Mutating a minibinder against a Wellingtonvirus virion structural protein

The target is a virion structural protein from Wellingtonvirus wellington.

Target sequence: MSTTRINYDLVVQELTRNMYPLDHTVVHACNMSLAQRLLAFRTVRFGAGRQQGITEWLAEDFVRNEGHSLVLQTSNELRADLRYRILAKSNEAKVDSGMFLARDIPDYVKHLKFNRVYIDDAGHYFNLFKLSKVYEHLATCTTDDVIIYHLN

Starting binder sequence: SMRYSMTSLTNFVEMLIEEGDFPENVYRMRKFAKEYAKEHPEDKELVEFINRAAALYEKEWKKAQ

Predicted structure:
């Protein structure tokens, strides 16, 4: 018997319906840096509390994404679990189309442009890594249509 | 629906607090809003967004002290 899950796709649709588009070639606009505009205009936050299917939704959304996904997590255990869920829904080529980091964003990731960023357990993640520095890195490796998720 | 949502406002202010250039960045924000309003009277929403962000930032910064 399947457990009724919160319809996260509907939640995301409503949160992103009127997101302000970005042009990454515009470094400063509206007295805001690109990093500030990413946080202000391309970031959504949601969470439904404990064990409400967020990780399963993340895996489903990752598989649906036709571009490159970046996943930021706090531990290798979380990374291994998520990669397993994605593999179960797809294949190794799909898993390899994304990047999974259990740390700060390294400089070499900047050769890819991600259109989806998932920050898993975001409250804990930003206790470990400085918000402004993470977003400065994201400004160099994301697309104009990026959606950045803070999942809690 | 408005381009400049409450979520956008609170997210922006969160980063301003973390960057910690108070009060100098508030002076720059208000100066920008004043000058921008003269040059772009048609775009009152941006002016309001920046002024609301400055006010919220001051409030939150003082609470964090």
């Amino acid at each position: 018997m399947s457990t009724t899950r919160i319809n996260y796709d509907l939640v995301v649709q409503e949160l992103t319906r009127n997101m302000y588009p970005l042009d990454h070639t515009v470094v400063h606009a509206c007295n805001m840096s690109l990093a500030q505009r990413l946080l202000a205009f391309r970031t959504v936050r949601f969470g439904a509390g404990r064990q409400q299917g967020i990780t399963e939704w993340l895996a489903e959304d990752f598989v649906r994404n036709e571009g490159h996904s970046l996943v930021l997590q706090t531990s290798n255990e979380l990374r291994a679990d998520l990669r397993y869920r994605i593999l179960a829904k797809s294949n190794e080529a799909k898993v390899d189309s994304g990047m999974f980091l259990a740390r700060d964003i390294p400089d070499y990731v900047k050769h890819l442009k991600f259109n989806r960023v998932y920050i898993d357990d975001a409250g804990h993640y930003f206790n470990l890594f400085k918000l402004s520095k993470v977003y400065e890195h994201l400004a160099t490796c994301t697309t104009d249509d990026v959606i950045i998720y803070h999942l809690n | 629906s408005m381009r400049y949502s409450m979520t956008s406002l609170t997210n922006f202010v969160e980063m301003l607090i973390e960057e910690g250039d108070f009060p100098e960045n508030v002076y720059r924000m208000r100066k920008f809003a004043k000058e921008y309003a003269k040059e772009h009277p048609e775009d009152k929403e941006l002016v309001e967004f920046i002024n609301r962000a400055a006010a919220l930032y001051e409030k939150e910064w003082k609470k964090a002290q």

All complexes here are computed models, and every binding outcome is predicted from them rather than measured.

1. In the starting binder, Y4 rests on target F41, and F12 on target M32 and Q36. Binder N11 touches target L39 and hydrogen-bonds to its backbone and to R45. Does Y4K/N11Y/F12I disrupt the binder's association with the target?

Prediction: Yes, association is severely disrupted. No reliable bound arrangement emerges. Losing two aromatic contacts may matter, but this candidate cannot separate the three mutations.

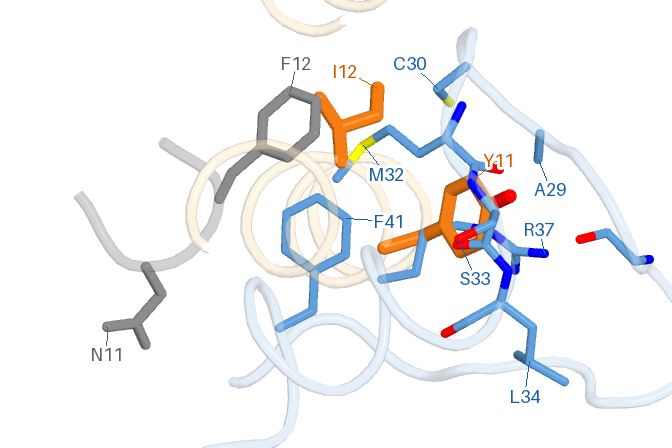
N11Y/F12I overlaid on the starting pose, with old side chains gray, new ones orange, and target residues including C30, M32 and F41 blue. Here and below, any dashes link polar atoms that lie close in one sampled model; the text goes by what most predictions agree on, which may be fewer bonds.

2. Binder E19, on helix 1, hydrogen-bonds to target Q36. Is the E19N variant a weaker or stronger partner for the target?

Prediction: Much weaker, it appears. The binder cannot be placed with confidence. Asparagine can also form hydrogen bonds, but it is shorter and uncharged, and may not reach Q36.

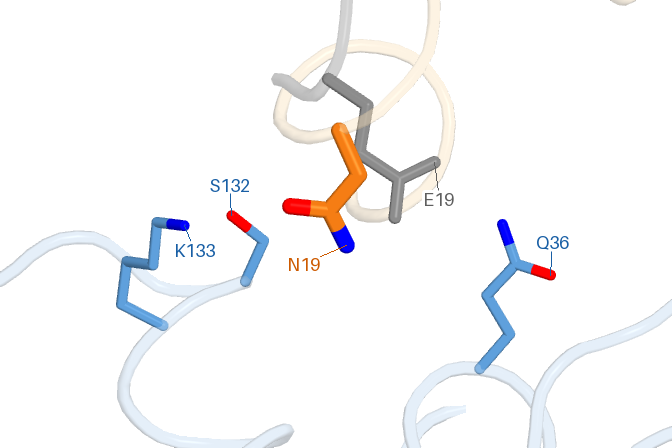
E19N overlaid on the starting pose, beside target Q36, S132 and K133.

3. Binder N11, on helix 1, hydrogen-bonds to target R45 and the L39 backbone. Answer with up, down, or flat: how does N11K affect binding?

Prediction: Down, sharply. The model yields no convincing complex. Lysine would bring a positive charge close to target R45, plausibly replacing a hydrogen bond with repulsion.

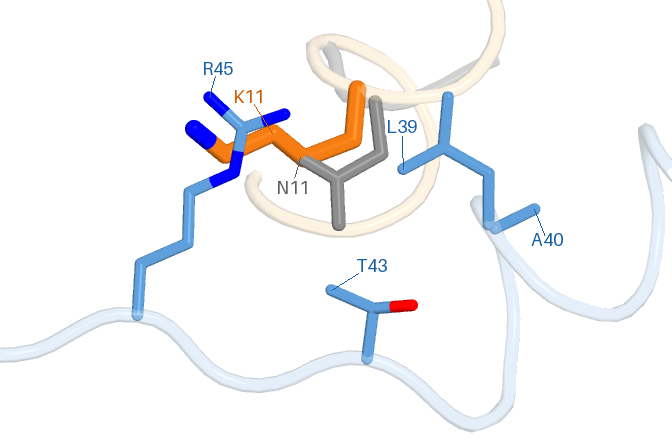
N11K overlaid on the starting pose, near target L39, A40, T43 and R45.

4. Binder F12, on helix 1, lies against target M32 and Q36. What does F12R do to binding?

Prediction: It greatly weakens binding. The binder's placement becomes uncertain. A flexible, charged arginine is probably a poor substitute for a flat ring against the nonpolar methionine.

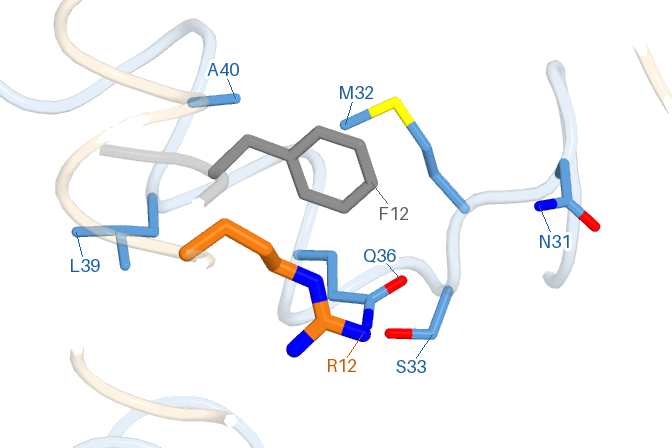
F12R overlaid on the starting pose, near target M32, Q36 and A40.

5. Binder F49 reaches from helix 3 to target M32 and F41. State how F49L alters the interaction between binder and target.

Prediction: The interaction is greatly diminished. No dependable pose remains. Leucine is still hydrophobic, which suggests that the ring's size or shape matters here.

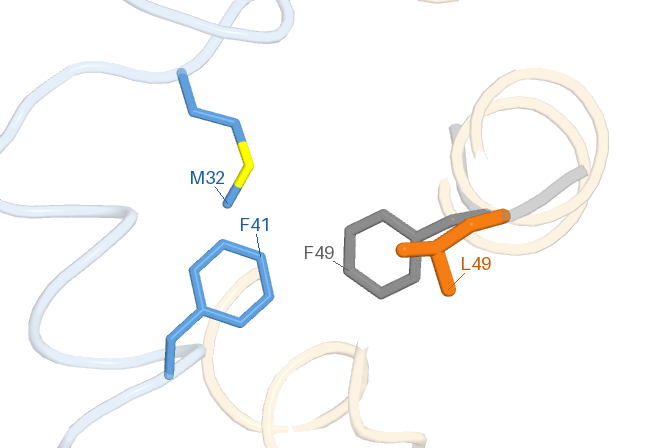
F49L overlaid on the starting pose, beside target M32 and F41.

6. Binder E18, on helix 1, touches target K130 and L131 and hydrogen-bonds to both the backbone and side chain of S132. How would you describe the impact of E18D on binding?

Prediction: Strongly positive, most likely. D18 keeps those contacts, adds packing against S132, and gains a salt bridge to K130 plus a hydrogen bond to it from its own backbone. The shorter side chain seems to position the negative charge to serve both partners. Elsewhere, binder E19 now also packs against target Q36, while binder F49 loses contact with target M32. E18D is carried forward in the best design so far.

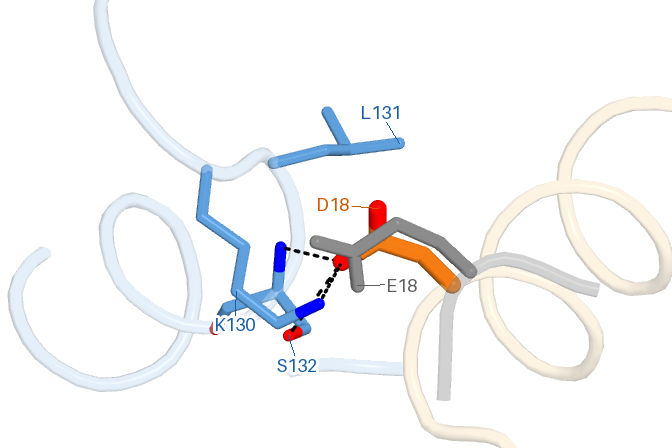
E18D with target K130, L131 and S132.

7. Binder M15, on helix 1, nestles among target A35, Q36, L39, S132 and Y135. Does adding M15T disrupt association with the target?

Prediction: Yes, association is badly disrupted. The complex is no longer well defined. Threonine, short and branched, probably cannot fill the largely nonpolar space that methionine reaches into.

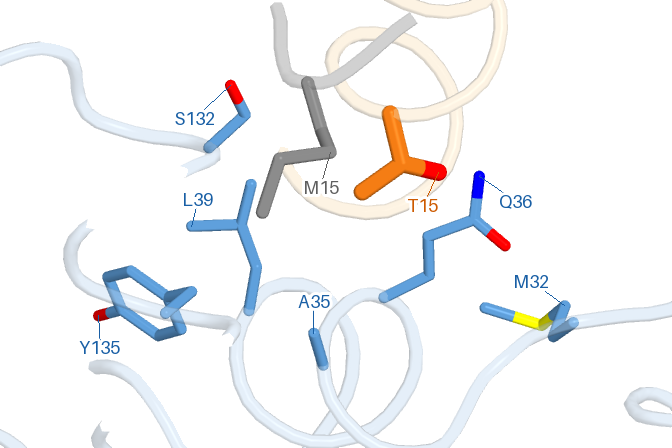
M15T among target A35, Q36, L39, S132 and Y135.

8. Binder loop residue R3 touches target Y20, binder M15 sits by target L39 and Y135, and binder L16 just grazes target Q36. Is R3W/M15D/L16S a weaker or stronger partner than the best design so far?

Prediction: Far weaker, it appears. There is no trustworthy pose to inspect. Burying aspartate's charge in methionine's place is a plausible cost, though the other mutations may contribute.

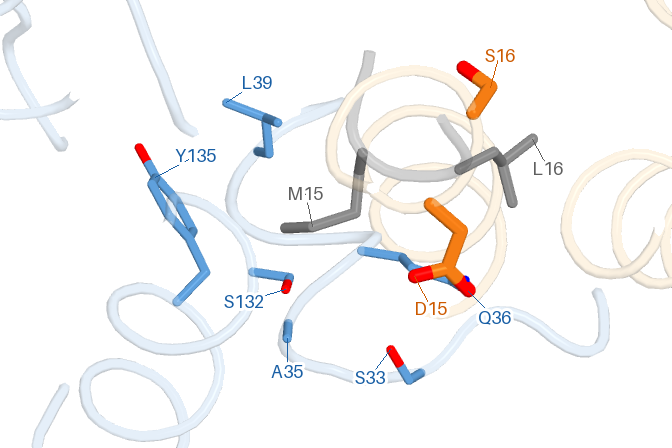
M15D/L16S overlaid on the earlier pose, near target Q36, L39 and Y135.

9. In the best design so far, binder F12 contacts target M32, Q36 and A40. Up, down, or flat: how does F12I affect binding?

Prediction: Down, by a wide margin. The binder finds no clear seat. As with arginine, the ring is gone, and hydrophobicity alone apparently cannot replace its broad face.

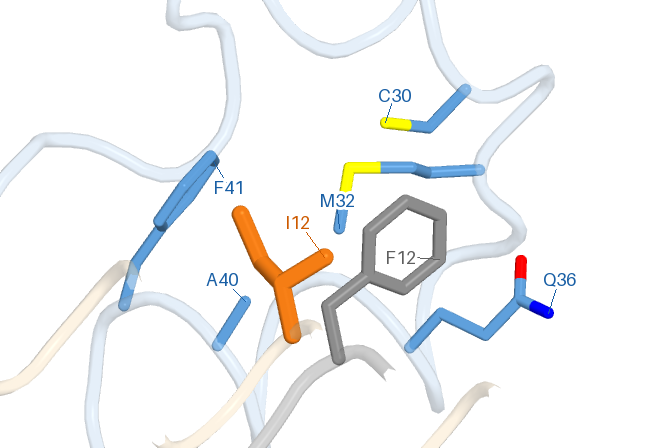
F12I with target M32, Q36, A40 and F41.

10. Binder N11 hydrogen-bonds to target R45 and the L39 backbone, and binder F12 meets target M32, Q36 and A40. W61, on binder helix 3, makes no lasting target contact. What does N11Y/F12Y/W61Y do to binding?

Prediction: It strengthens binding. Y11 lies against L39 and R45 without the old hydrogen bonds, Y12 retains M32 and Q36 but not A40, and Y61 still has no consistent contact. Tyrosine may offer useful packing surface at 11 while preserving the six-membered ring at 12, but no single mutation can be credited. N11Y also appeared in candidate 1, where F12I may have masked its effect. All three mutations join E18D in the best design so far.

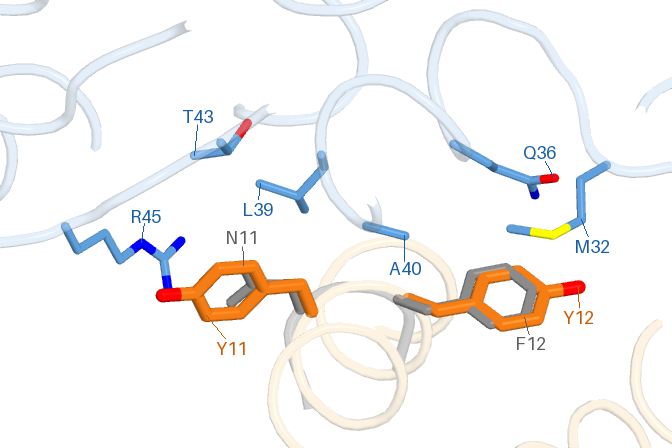
N11Y/F12Y with target M32, Q36, L39 and R45.

11. Binder L16 brushes target Q36, to which binder E19 hydrogen-bonds. F32, on binder helix 2, covers target A29, C30 and N31. State how L16F/E19D/F32V alters the interaction.

Prediction: The interaction is sharply diminished. No credible docking results. Shortening residue 19 could break its hydrogen bond, as suspected for E19N, and valine covers less surface than phenylalanine, but the effects are not separated.

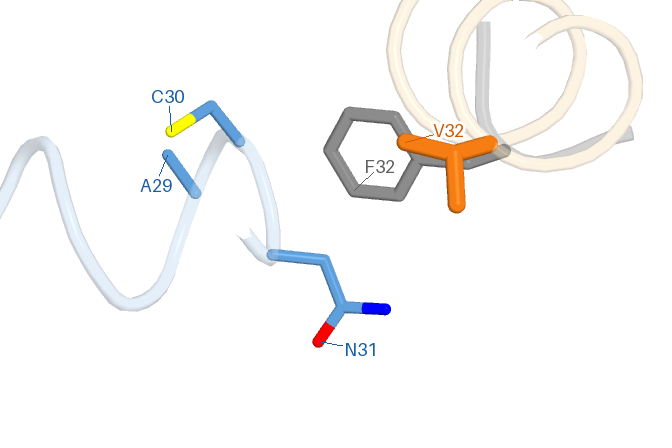
F32V overlaid on the earlier pose, beside target A29, C30 and N31.

12. In the best design so far, binder F49 touches both target M32 and F41. How would you describe the impact of F49Y on binding?

Prediction: Strongly negative, most likely. The bound position is left unresolved. Tyrosine adds only a hydroxyl, which may be crowded or lack a polar partner here. Together with F49L, this suggests a narrow preference for phenylalanine.

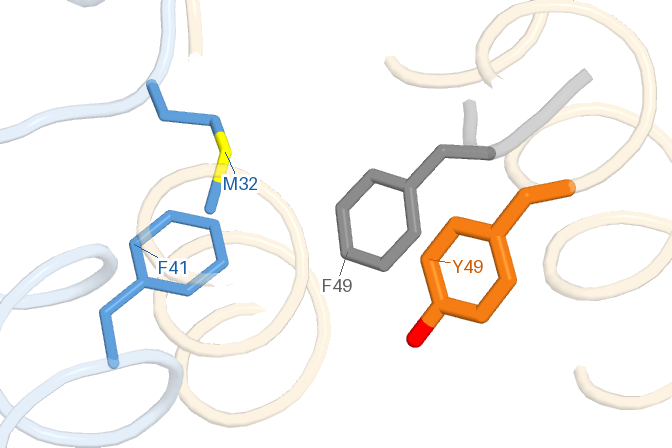
F49Y overlaid on the earlier pose, beside target M32 and F41.

13. On binder helix 1, S8 hydrogen-bonds to the target's A40 backbone and touches its F41, while E14 forms a salt bridge with target R45 and touches L131. Binder N51, on helix 3, has no regular target contact. Does S8N/E14L/N51E disrupt association?

Prediction: Yes, association is heavily disrupted. The model settles on no reliable complex. Leucine cannot keep the salt bridge, and asparagine may be too large for serine's place, though neither is tested alone.

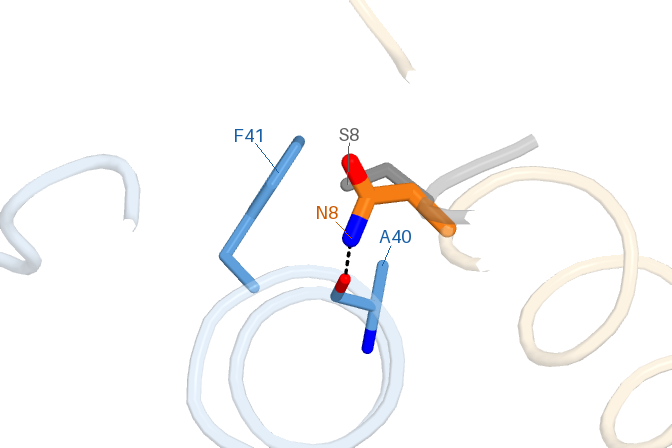
S8N with target A40 and F41.

14. Binder Y11 leans on target L39 and R45, binder E14 pairs with that same arginine, and binder F32 covers target A29, C30 and N31. Is Y11W/E14K/F32Y a weaker or stronger partner for the target?

Prediction: Much weaker, it appears. The binder shifts, and W11 now meets target R45, G123, F126, L131 and H150. K14 still touches L131 but loses the salt bridge, while Y32 keeps the old contacts. Binder R3, Y4 and S5 pick up target N18, M19 and L15, respectively, but Y4 and S8 leave target F41, and S8 loses its bond to target A40. Tryptophan's bulk and the reversed charge beside R45 may both displace the binder, and the new contacts apparently do not compensate.

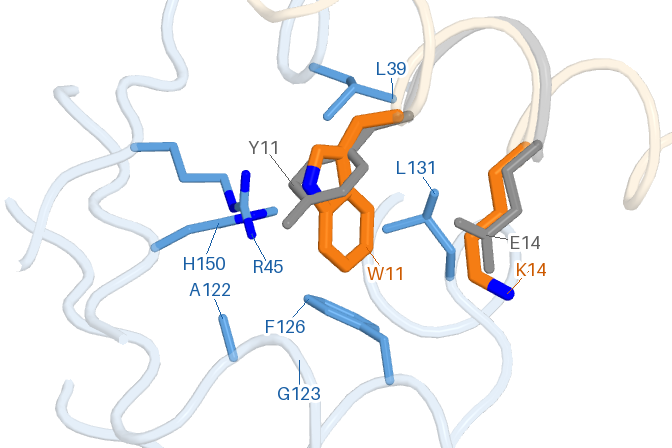
Y11W/E14K with the old binder overlaid on the new pose, near target L39, R45, F126, L131 and H150.

15. Binder L46, on helix 3, sits against target C30. Up, down, or flat: how does L46Y affect binding?

Prediction: Down, steeply. No clear binding mode survives. The larger, more polar tyrosine may crowd a spot that leucine fits.

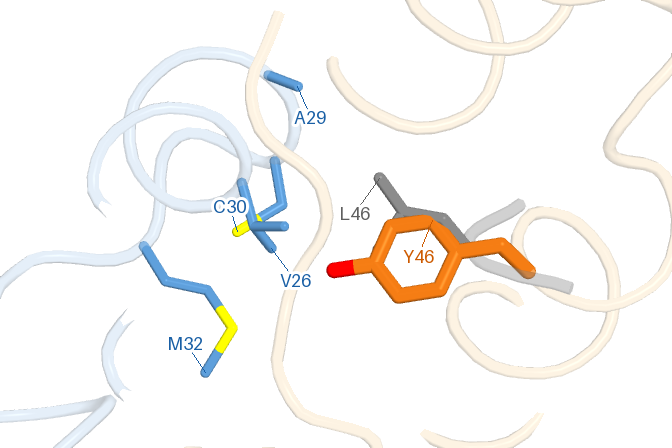
L46Y overlaid on the earlier pose, near target V26, A29, C30 and M32.

16. Binder loop residue M2 has no persistent target contact. Binder D18 bonds to target K130 and S132, and binder F32 lies over target A29, C30 and N31. What does M2K/D18K/F32Y do to binding?

Prediction: It weakens binding drastically. The pose becomes unreliable. Lysine at 18 would face the like-charged K130, a likely penalty. However, F32Y appears in this and another unfavorable combination and cannot be cleared, nor can M2K.

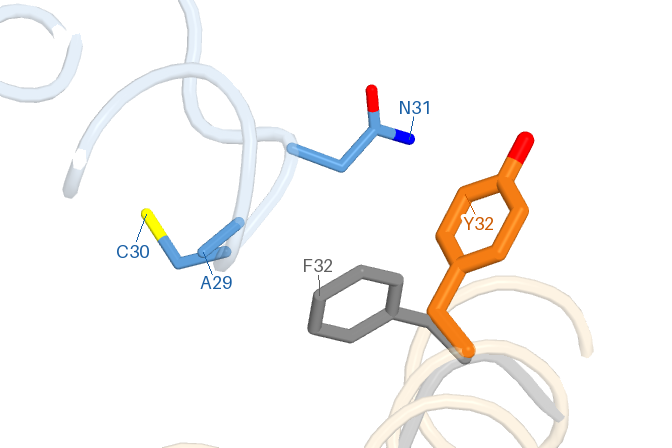
F32Y overlaid on the earlier pose, beside target A29, C30 and N31.

17. Binder Y12 presses against target M32 and Q36. State how Y12H alters the interaction.

Prediction: The interaction is greatly diminished. The binder has no convincing position on the target. Histidine is aromatic, but its smaller, more polar ring probably covers this patch less well than phenylalanine or tyrosine.

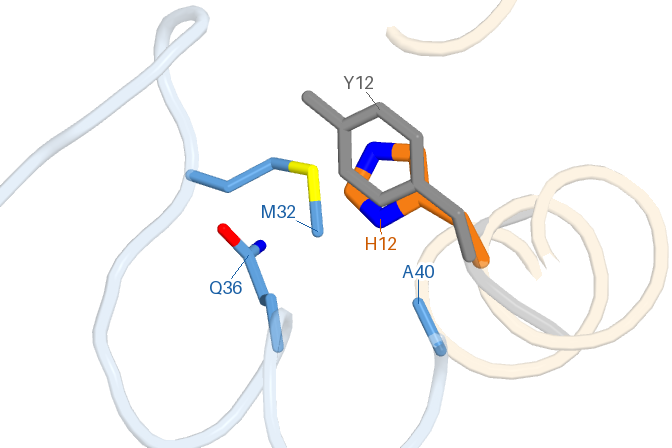
Y12H with target M32, Q36 and A40.

The best design overall is candidate 10, which carries N11Y/F12Y/E18D/W61Y. It has a confidently modelled interface and is predicted to bind far better than the starting design.

Final binder sequence: SMRYSMTSLTYYVEMLIDEGDFPENVYRMRKFAKEYAKEHPEDKELVEFINRAAALYEKEYKKAQ

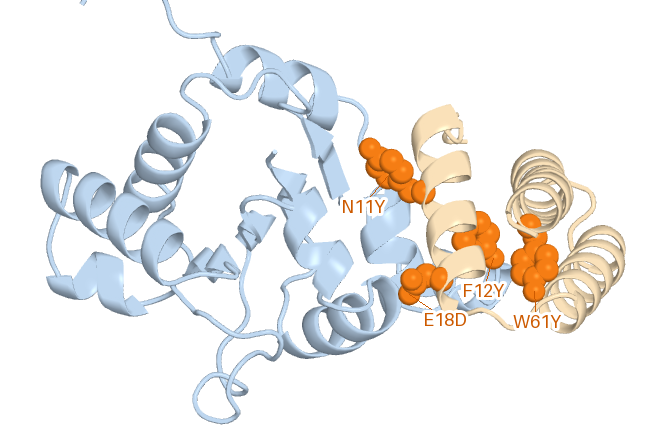
The final complex, with the target pale blue, the binder pale orange, and side chains that differ from the start as orange spheres.

The predictions favor an interface carried mainly by binder helix 1. They prefer aspartate at 18 for target K130 and S132, methionine's long nonpolar chain at 15 by target L39 and Y135, phenylalanine or tyrosine at 12 against target M32 and Q36, and glutamate at 19 to reach Q36. Tyrosine at 11 fits beside target L39 and R45, although its benefit is seen only in combination. Binder S8 and E14 seem worth keeping for their bonds to target A40 and R45, as do binder Y4 and F32 for their packing, but none is tested alone. On helix 3, the predictions favor leucine at 46 against target C30 and phenylalanine at 49 against target M32 and F41.

They disfavor positive charge facing target R45 or K130, shorter side chains at binder positions 15 and 19, loss of the six-membered ring at 12 or 49, and tyrosine at 46 or 49.